# Mutating a nanobody against a HigA-family antidote protein

The starting design was a 118-residue nanobody modeled against an addiction module antidote protein of the HigA family, from Bacteroidales. All structures and binding effects described here were computed, and none has been tested experimentally.

Target sequence: MNELTAYIPTHPGAVIKEELEYRQISQKKFAELVSMPYSMLNEILNGKRPVSAEFALSVEAALGISADLLGRMQTRYNFTLARKDQKTLARLDAIRNICASLL

Starting nanobody sequence: QVQLVESGGGLVQPGGSLRLSCVASGFTVRTYFANWFRQAPGKEREFVAGVRLNGDRTYYADSVKGRFTVSRDDAKNTVYLQMNSLKPEDTGVYYCKRLILEILSMLWGQGTQVTVSS

Predicted structure:
């Protein structure tokens, strides 16, 4: 993994993962508590799967972390990555060219 | 631009005390939570202590419980780590990590060296 410290958006799963670690709650146990497959929870906590609204509310109920915060973090994360993605940028340029008359 | 700046490190004898500070510079920001980590040379960075937004919940690694106290002063946008009864194994670079609400991201400070040695 690159250790360079540029500003990088934080996936909301990282917040949840840290809270579980600090409270000494295993991911397996937490998956049971929120009725979620362990593999799906692991993917969310490692930033490989988005935090849904329903999951964010479950986390709020279980751990007290603001579901609103988690949702806003997920949205910011998604847009930050999409705006830097070269395939997306190329697609957007193509759309702008085709749809120029609509603006 | 938000930067986190740690200070208060230094050389201290075993049994001594230090108080670390983590100040956000640039502009006043709101922090959802703040954590302290430490890293000795050749080792992985490890969690030390953390505090939530309003200070009503704190967490400590087992190795520092009873000796370290984390706190915050929201008016100064500063997070503190009071370290008492320091031991040689507490030696390392101490980093502050904070979730900053205005940018919805965690940031790391650049670290402050703590050396506990006779």
């Amino acid at each position: 993994m690159n250790e360079l410290t540029a500003y990088i958006p934080t996936h909301p799963g990282a917040v949840i993962k840290e809270e579980l670690e600090y409270r000494q709650i295993s991911q397996k146990k937490f998956a049971e508590l929120v009725s979620m497959p362990y593999s799906m929870l692991n993917e969310i906590l490692n930033g490989k799967r988005p935090v849904s609204a329903e999951f964010a509310l479950s986390v709020e109920a279980a751990l007290g972390i603001s579901a609103d915060l988690l949702g806003r973090m997920q949205t910011r994360y998604n847009f930050t990555l999409a705006r830097k993605d070269q395939k997306t940028l190329a697609r957007l340029d193509a759309i702008r060219n085709i749809c120029a008359s609509l603006l | 631009q938000v930067q986190l700046v740690e200070s208060g490190g230094g050389l201290v004898q075993p049994g001594g005390s230090l108080r670390l500070s983590c100040v956000a510079s640039g502009f006043t920001v709101r922090t959802y939570f703040a954590n302290w980590f430490r890293q000795a040379p050749g080792k992985e960075r490890e969690f030390v202590a953390g505090v939530r937004l309003n200070g009503d919940r704190t967490y400590y690694a087992d190795s520092v419980k009873g000796r370290f106290t984390v706190s915050r002063d929201d008016a100064k946008n500063t997070v503190y780590l009071q370290m008492n009864s320091l031991k040689p194994e507490d030696t390392g670079v101490y980093y502050c990590k904070r979730l900053i609400l205005e940018i919805l991201s965690m940031l790391w400070g650049q670290g402050t060296q703590v050396t506990v040695s006779s």

Residues are numbered sequentially along each chain, without an antibody numbering scheme.

The nanobody sat across several target helices and their adjoining loops. Its Asn35, Phe47 and Tyr59 gathered around target Tyr22, while its Lys97 and Arg52 formed salt bridges with target Glu18 and Glu19, respectively. In CDR1, Tyr32 reached target Ser66 and Leu69, and Phe33 lay against target Val15. In CDR3, Leu99 and Leu104 met target Met73, and the backbones of Ile103 and Met106 hydrogen-bonded to target Arg76 and Thr10.

Each variant was built on the incumbent, the best design up to that point, and compared with it. Mutations were always in the nanobody and were carried forward only when the variant became the incumbent.

## p.Leu99Tyr

The CDR3 mutation p.Leu99Tyr was expected to hurt binding severely. Leucine had rested against target Met73, but with tyrosine the complex could not be modeled reliably. A longer, rigid ring with a polar tip may not have fitted this nonpolar spot.

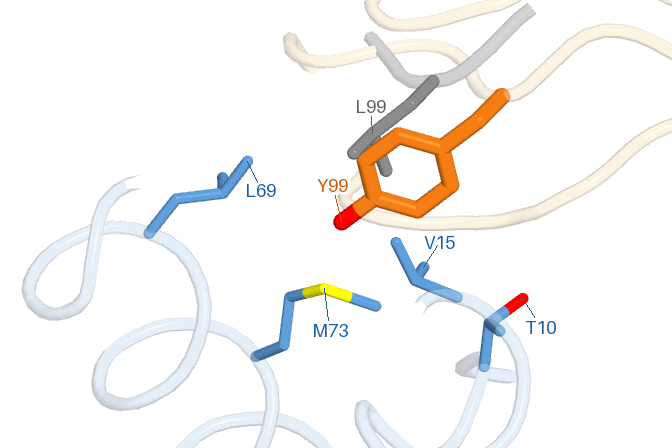
The p.Leu99Tyr site near target Val15, Leu69 and Met73, with the old side chain in gray, the new one in orange and target residues in blue. Dashes in these pictures mark polar contacts in a single prediction; the text follows the consensus of the predictions, so the two can differ.

## p.Gly55Asp

In CDR2, p.Gly55Asp was expected to help, and this variant became the incumbent. Neither glycine nor aspartate made lasting contact with the target. Elsewhere, the backbone of nanobody Val2 gained a hydrogen bond to target Tyr7, and nanobody Tyr59 lost one to target Arg23. These shifts did not clearly explain the gain, which may have come indirectly through loop shape or charge.

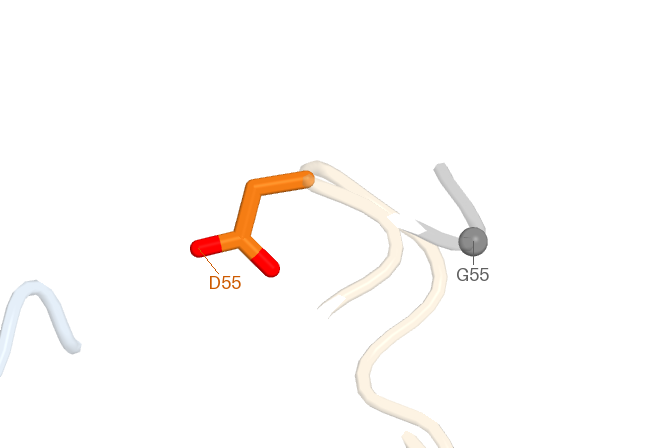
The p.Gly55Asp site, with the old binder laid onto the new pose and no target residue close enough to draw.

## p.Tyr32Trp and p.Asn35Tyr

Together, the CDR1 mutations p.Tyr32Trp and p.Asn35Tyr were expected to help, and both were carried forward. Trp32 still lay against target Ser66 and Leu69 but lacked tyrosine's hydrogen bond to the Ser66 backbone. Tyr35 kept asparagine's contact with target Tyr22 while giving up its hydrogen bond. Nanobody Phe33 also reached target Ile65, and nanobody Met106 lost its packing on target Thr10, Ala14 and Val15.

Broader aromatic surfaces may have outweighed the lost bonds, although this variant alone could not show which mutation was responsible.

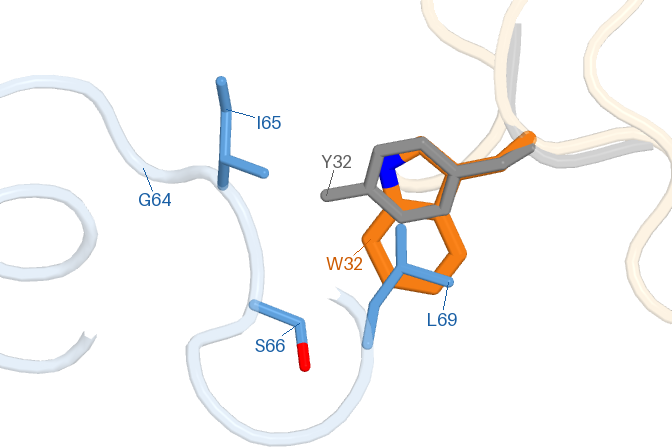
The p.Tyr32Trp site beside target Gly64, Ile65, Ser66 and Leu69.

## p.Arg57Trp

Binding was expected to suffer from p.Arg57Trp in CDR2. Arginine had lain against target Arg23 despite their shared positive charge. Tryptophan kept that contact without the repulsion, and nanobody Ser105 gained a hydrogen bond to the target Ile8 backbone, but nanobody Tyr59 no longer packed against Arg23. The bulky ring may have disturbed its neighbor, so removing a like-charge pair was no guarantee of improvement.

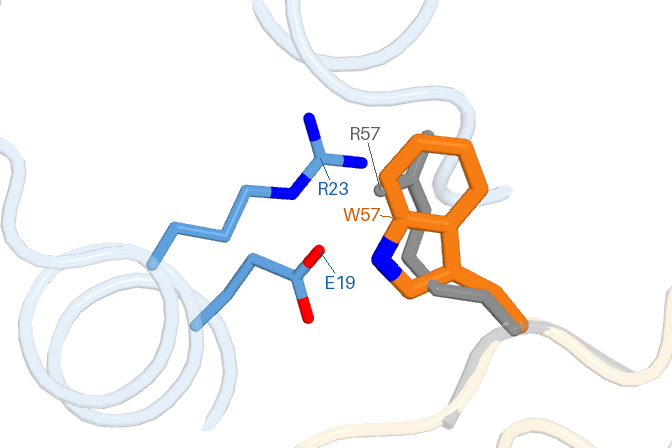
The p.Arg57Trp site with target Glu19 and Arg23.

## p.Tyr35His

A smaller ring in CDR1, p.Tyr35His, was expected to hurt greatly. Histidine still touched target Tyr22, but nanobody Tyr59 lost its packing on target Glu19 and Arg23, and nanobody Phe33 left target Ile65. New contacts elsewhere, including nanobody Trp32 with Ile65, evidently did not compensate. Tyrosine's larger, less polar face may have supported the surrounding side chains better.

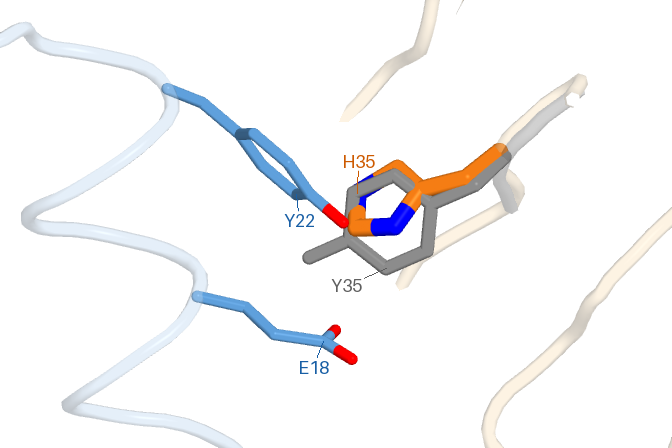
The p.Tyr35His site with target Glu18 and Tyr22.

## p.Leu107Phe

At the end of CDR3, p.Leu107Phe was expected to hurt. Both side chains lay against target Tyr7, but in the variant that residue lost its contact with nanobody Ile103 and its hydrogen bond to the nanobody Val2 backbone. Phenylalanine may have crowded a tyrosine that already had several partners.

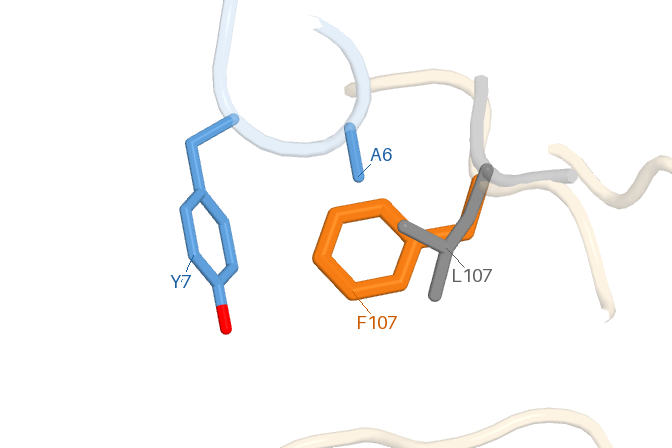
The p.Leu107Phe site next to target Ala6 and Tyr7.

## p.Tyr35Arg and p.Arg52Thr

Combining p.Tyr35Arg in CDR1 with p.Arg52Thr in CDR2 was expected to hurt substantially. Arg35 stayed against target Tyr22 and formed salt bridges with target Glu18 and Glu19. Thr52, however, had no stable contact, whereas arginine had paired with Glu19 and hydrogen-bonded to the target Leu63 backbone. The new salt bridges apparently could not replace both an aromatic ring and the reach of Arg52, though the separate costs were unresolved.

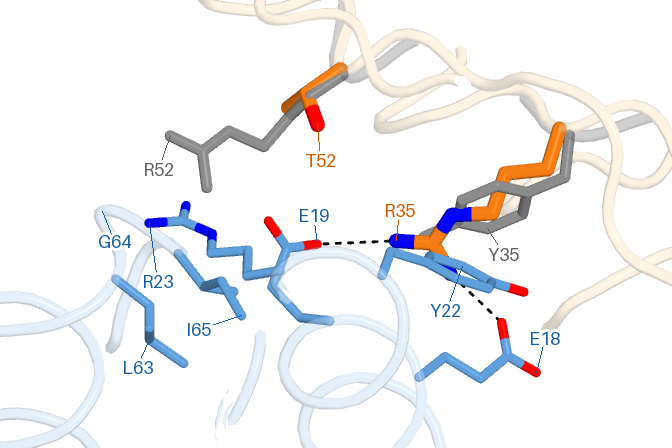
The p.Tyr35Arg and p.Arg52Thr sites among target Glu18, Glu19, Tyr22, Arg23 and Leu63.

## p.Leu104Val

Shortening a CDR3 side chain with p.Leu104Val was expected to hurt. Leucine had spanned target Arg72, Met73 and Arg76, while valine reached only Arg72 and Met73. Arginine's hydrocarbon stem offers a surface for nonpolar packing, and valine probably covered this helical patch less well.

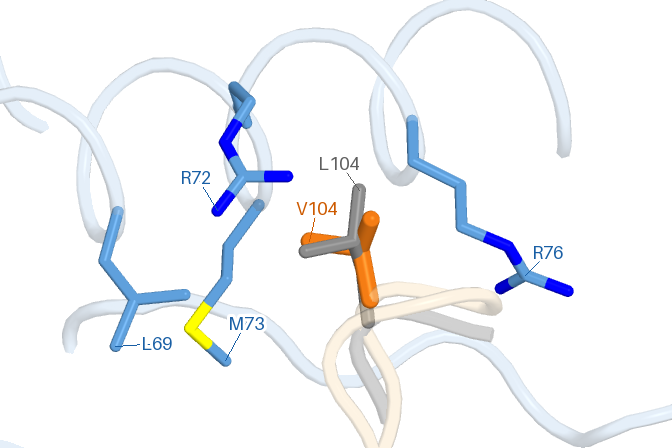
The p.Leu104Val site facing target Leu69, Arg72, Met73 and Arg76.

## p.Ser105Pro

The neighboring mutation p.Ser105Pro was expected to do major harm to binding. In the incumbent, serine hydrogen-bonded to the backbone of target Thr10, whereas the proline variant had no dependable docked position. Proline lacks a hydroxyl and restricts the backbone, and either property could have upset the fit of CDR3 along this target loop.

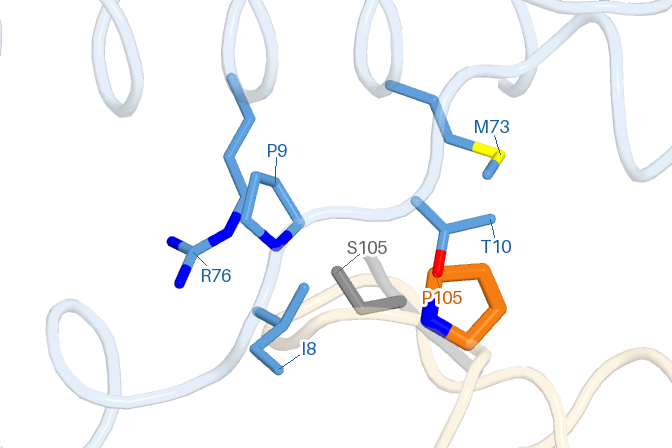
The p.Ser105Pro variant laid onto the earlier design's pose, near target Ile8, Pro9 and Thr10.

## p.Trp32Tyr

Restoring the original CDR1 residue with p.Trp32Tyr was expected to help, giving a new incumbent. Tyrosine packed against target Ser66 and Leu69 as tryptophan had, and it recovered the hydrogen bond to the Ser66 backbone, a plausible source of the gain.

This also clarified the earlier double mutation. The design now differed from the p.Gly55Asp variant only by p.Asn35Tyr, so Tyr35 accounted for the predicted benefit, and Trp32 had been carried along at a cost.

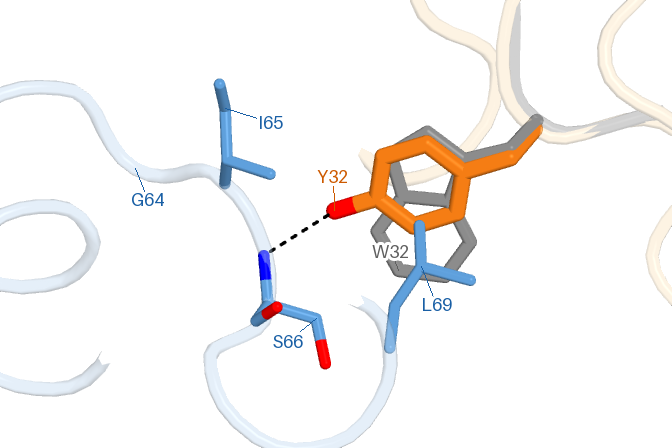
The p.Trp32Tyr site beside target Gly64, Ile65, Ser66 and Leu69.

## p.Ser105Leu and p.Leu107Asp

The CDR3 pair p.Ser105Leu and p.Leu107Asp was expected to hurt badly. Ser105, which in this incumbent hydrogen-bonded to the target Ile8 backbone, gave way to a leucine resting on target Pro9. Asp107 lost leucine's contact with target Tyr7 and found no steady replacement. Either the missing hydroxyl or the charge at a formerly hydrophobic contact could have been responsible.

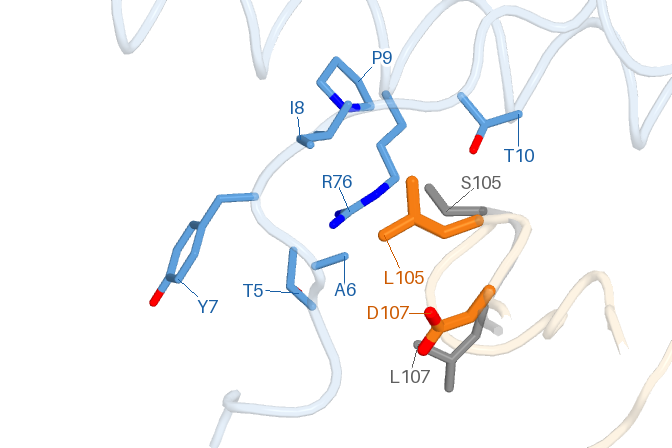
The p.Ser105Leu and p.Leu107Asp sites along target Tyr7, Ile8, Pro9 and Thr10.

## p.Met106Arg

Introducing a charge into CDR3 with p.Met106Arg was expected to hurt. Arginine kept the backbone hydrogen bond to target Thr10, packed against that residue and added a salt bridge to target Glu18, so the contacts alone did not account for the result. Possibly, removing water from the charged group cost more than the bridge returned, particularly with nanobody Lys97 also pairing with Glu18.

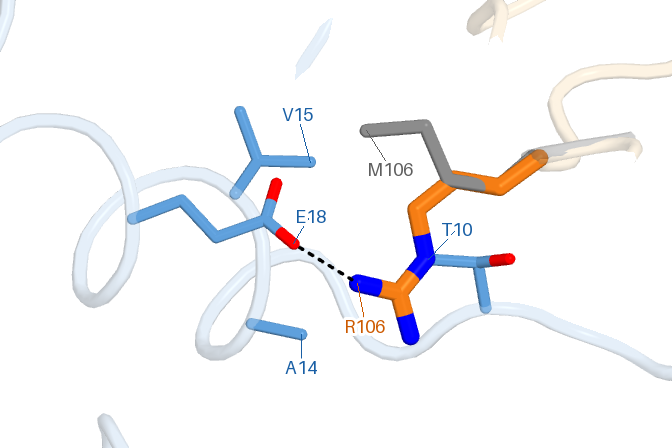
The p.Met106Arg site near target Thr10, Ala14, Val15 and Glu18.

## p.Phe33Asp and p.Leu101Glu

The acidic mutations p.Phe33Asp in CDR1 and p.Leu101Glu in CDR3 were together expected to hurt severely. Phenylalanine had covered target Val15 and Ile65, while aspartate held no contact. Glu101 exchanged a glancing touch on target Leu69 for a salt bridge with target Arg72, and nanobody Tyr32 lost its hold on target Ser66. Uncovering the hydrophobic patch was a likely cost, but neither mutation was tried alone.

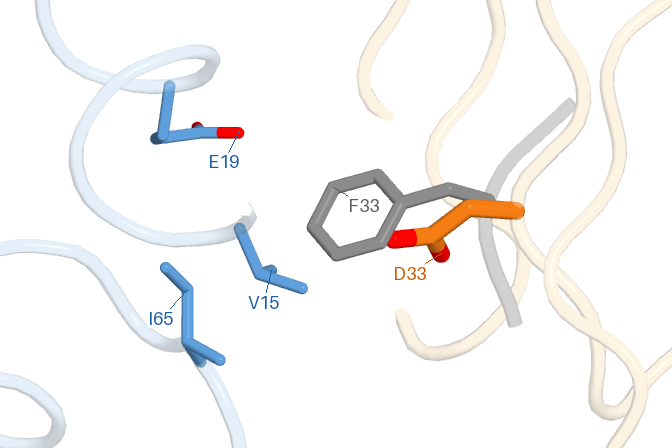
The p.Phe33Asp site with target Val15, Glu19 and Ile65.

## p.Phe33Gly and p.Ile103Leu

Pairing p.Phe33Gly in CDR1 with p.Ile103Leu in CDR3 was expected to hurt. Glycine gave up the contacts with target Val15 and Ile65, and nanobody Tyr32 again separated from target Ser66. Leu103 matched isoleucine, packing on target Leu4 and Tyr7 and keeping the backbone hydrogen bond to target Arg76. This pattern suggested, without proving, that the missing ring mattered more and that Phe33 helped position its neighbor.

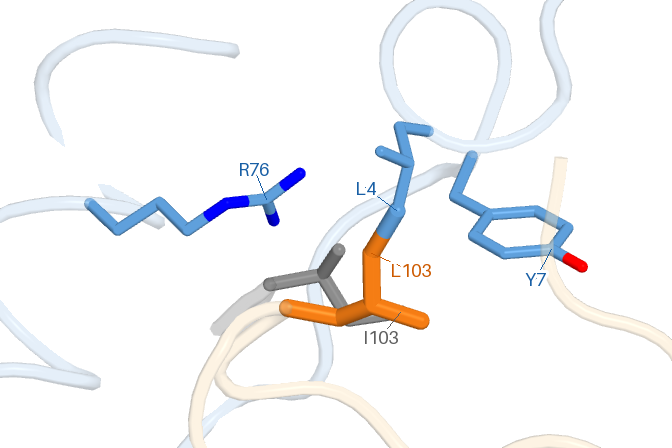
The p.Ile103Leu site with target Leu4, Tyr7 and Arg76.

## p.Leu99Ser

A large loss of binding was expected from p.Leu99Ser in CDR3. Leucine's contact with target Met73 gave way to a complex that could not be placed with any certainty. Since both small, polar serine and bulky tyrosine had this effect, the site appeared to need a medium-sized hydrophobic side chain.

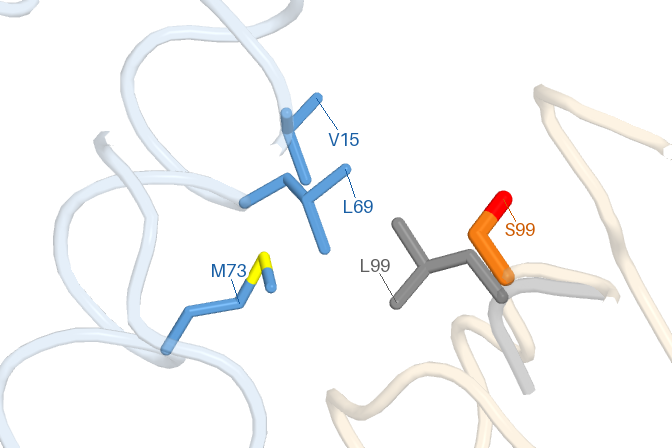
The p.Leu99Ser site near target Val15, Leu69 and Met73.

## p.Arg57Asn and p.Ser105Arg

The variant carrying p.Arg57Asn in CDR2 and p.Ser105Arg in CDR3 was expected to hurt binding markedly. Asn57 only grazed target Arg23, against which arginine had packed. Arg105 lay on target Tyr7 but lost serine's hydrogen bond to the target Ile8 backbone. New contacts elsewhere, including a hydrogen bond from nanobody Tyr35 to target Glu19, did not rescue the design. The result fitted a preference for serine at position 105, although Asn57 may have shared the blame.

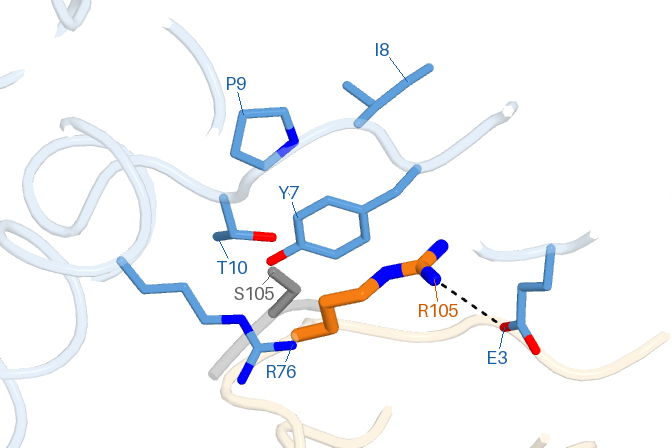
The p.Ser105Arg site near target Tyr7, Ile8, Pro9, Thr10 and Arg76.

## p.Tyr32Trp and p.Leu104Asn

Applied together, p.Tyr32Trp in CDR1 and p.Leu104Asn in CDR3 were expected to hurt greatly. Tyr32 had engaged target Ser66 and Leu69, and Leu104 had covered target Arg72, Met73 and Arg76, but the variant yielded no trustworthy arrangement of the complex. Earlier designs had docked with Trp32, making polar Asn104 on a nonpolar patch the likelier cause.

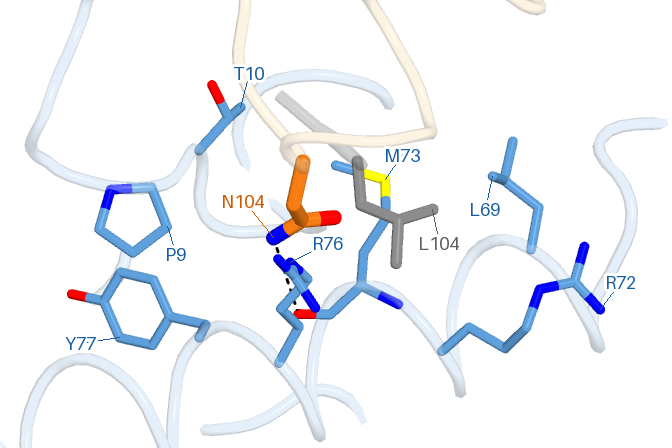
The p.Leu104Asn site with target Leu69, Arg72, Met73 and Arg76.

## p.Arg52Lys

Although it conserved charge, p.Arg52Lys in CDR2 was expected to hurt considerably. Lysine kept the hydrogen bond to the target Leu63 backbone and added one to that of target Gly64. However, it lost the salt bridge with target Glu19 while remaining near the positive target Arg23. Arginine's broad guanidinium group could apparently engage the acid and the backbone at once, which lysine's single amino group did not.

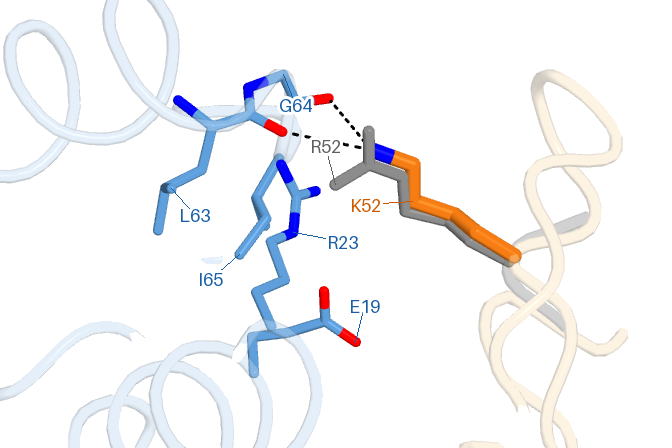
The p.Arg52Lys site among target Glu19, Arg23, Leu63 and Gly64.

## p.Leu104Ile

Exchanging isomers in CDR3, p.Leu104Ile, was expected to hurt. Isoleucine touched target Arg72, Met73 and Arg76 just as leucine had, and nanobody Leu99 and Leu101 gained packing on target Leu69, so no lost contact explained the outcome. Like valine, isoleucine branches next to the backbone, a shape that may have suited this site less well.

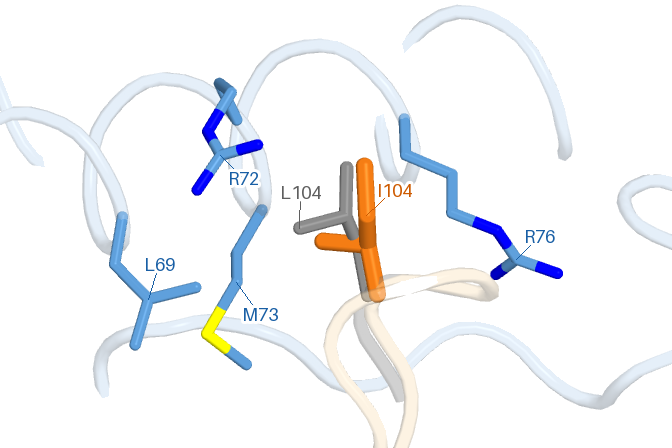
The p.Leu104Ile site facing target Leu69, Arg72, Met73 and Arg76.

## The final design

The best design overall was the incumbent established by p.Trp32Tyr. It differed from the start only by p.Asn35Tyr and p.Gly55Asp, had a confidently modeled interface and was expected to bind far better.

Final nanobody sequence: QVQLVESGGGLVQPGGSLRLSCVASGFTVRTYFAYWFRQAPGKEREFVAGVRLNDDRTYYADSVKGRFTVSRDDAKNTVYLQMNSLKPEDTGVYYCKRLILEILSMLWGQGTQVTVSS

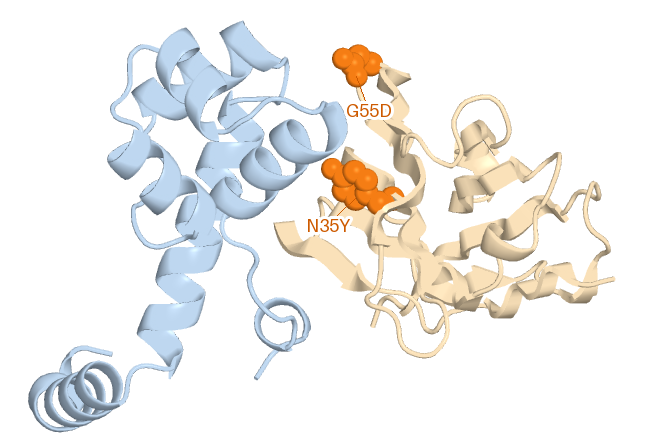
The whole final complex, with the target in pale blue, the nanobody in pale orange and the side chains that differ from the start as orange spheres.

## What this target wants from a binder

The predictions favored aromatic side chains along the target helix carrying Val15 and Tyr22. Nanobody Tyr35 joined Phe47 and Tyr59 around target Tyr22, while nanobody Phe33 covered target Val15 and Ile65, although that position was only changed alongside others. At nanobody position 32, tyrosine was preferred to tryptophan, probably for its hydrogen bond to the target Ser66 backbone.

In CDR3, the models favored leucine at position 99 against target Met73, at 104 across target Arg72, Met73 and Arg76, and at 107 against target Tyr7. They also favored serine at 105, a small hydrogen-bonding residue beside the target loop from Ile8 to Thr10, and methionine over arginine at 106.

Among charged nanobody residues, the predictions supported Arg52 for reaching both target Glu19 and the Leu63 backbone, and Arg57 despite its proximity to target Arg23. Asp55 was favored without a direct contact, and the salt bridge from Lys97 to target Glu18 was retained but never tested by mutation.

The predictions argued against resizing or reshaping the leucines at 99, 104 and 107, putting proline at 105, and trading hydrophobic side chains for polar or charged ones. Every variant that placed a new salt bridge at a mutated position was expected to bind less well, so the models favored close fit over added charge pairs.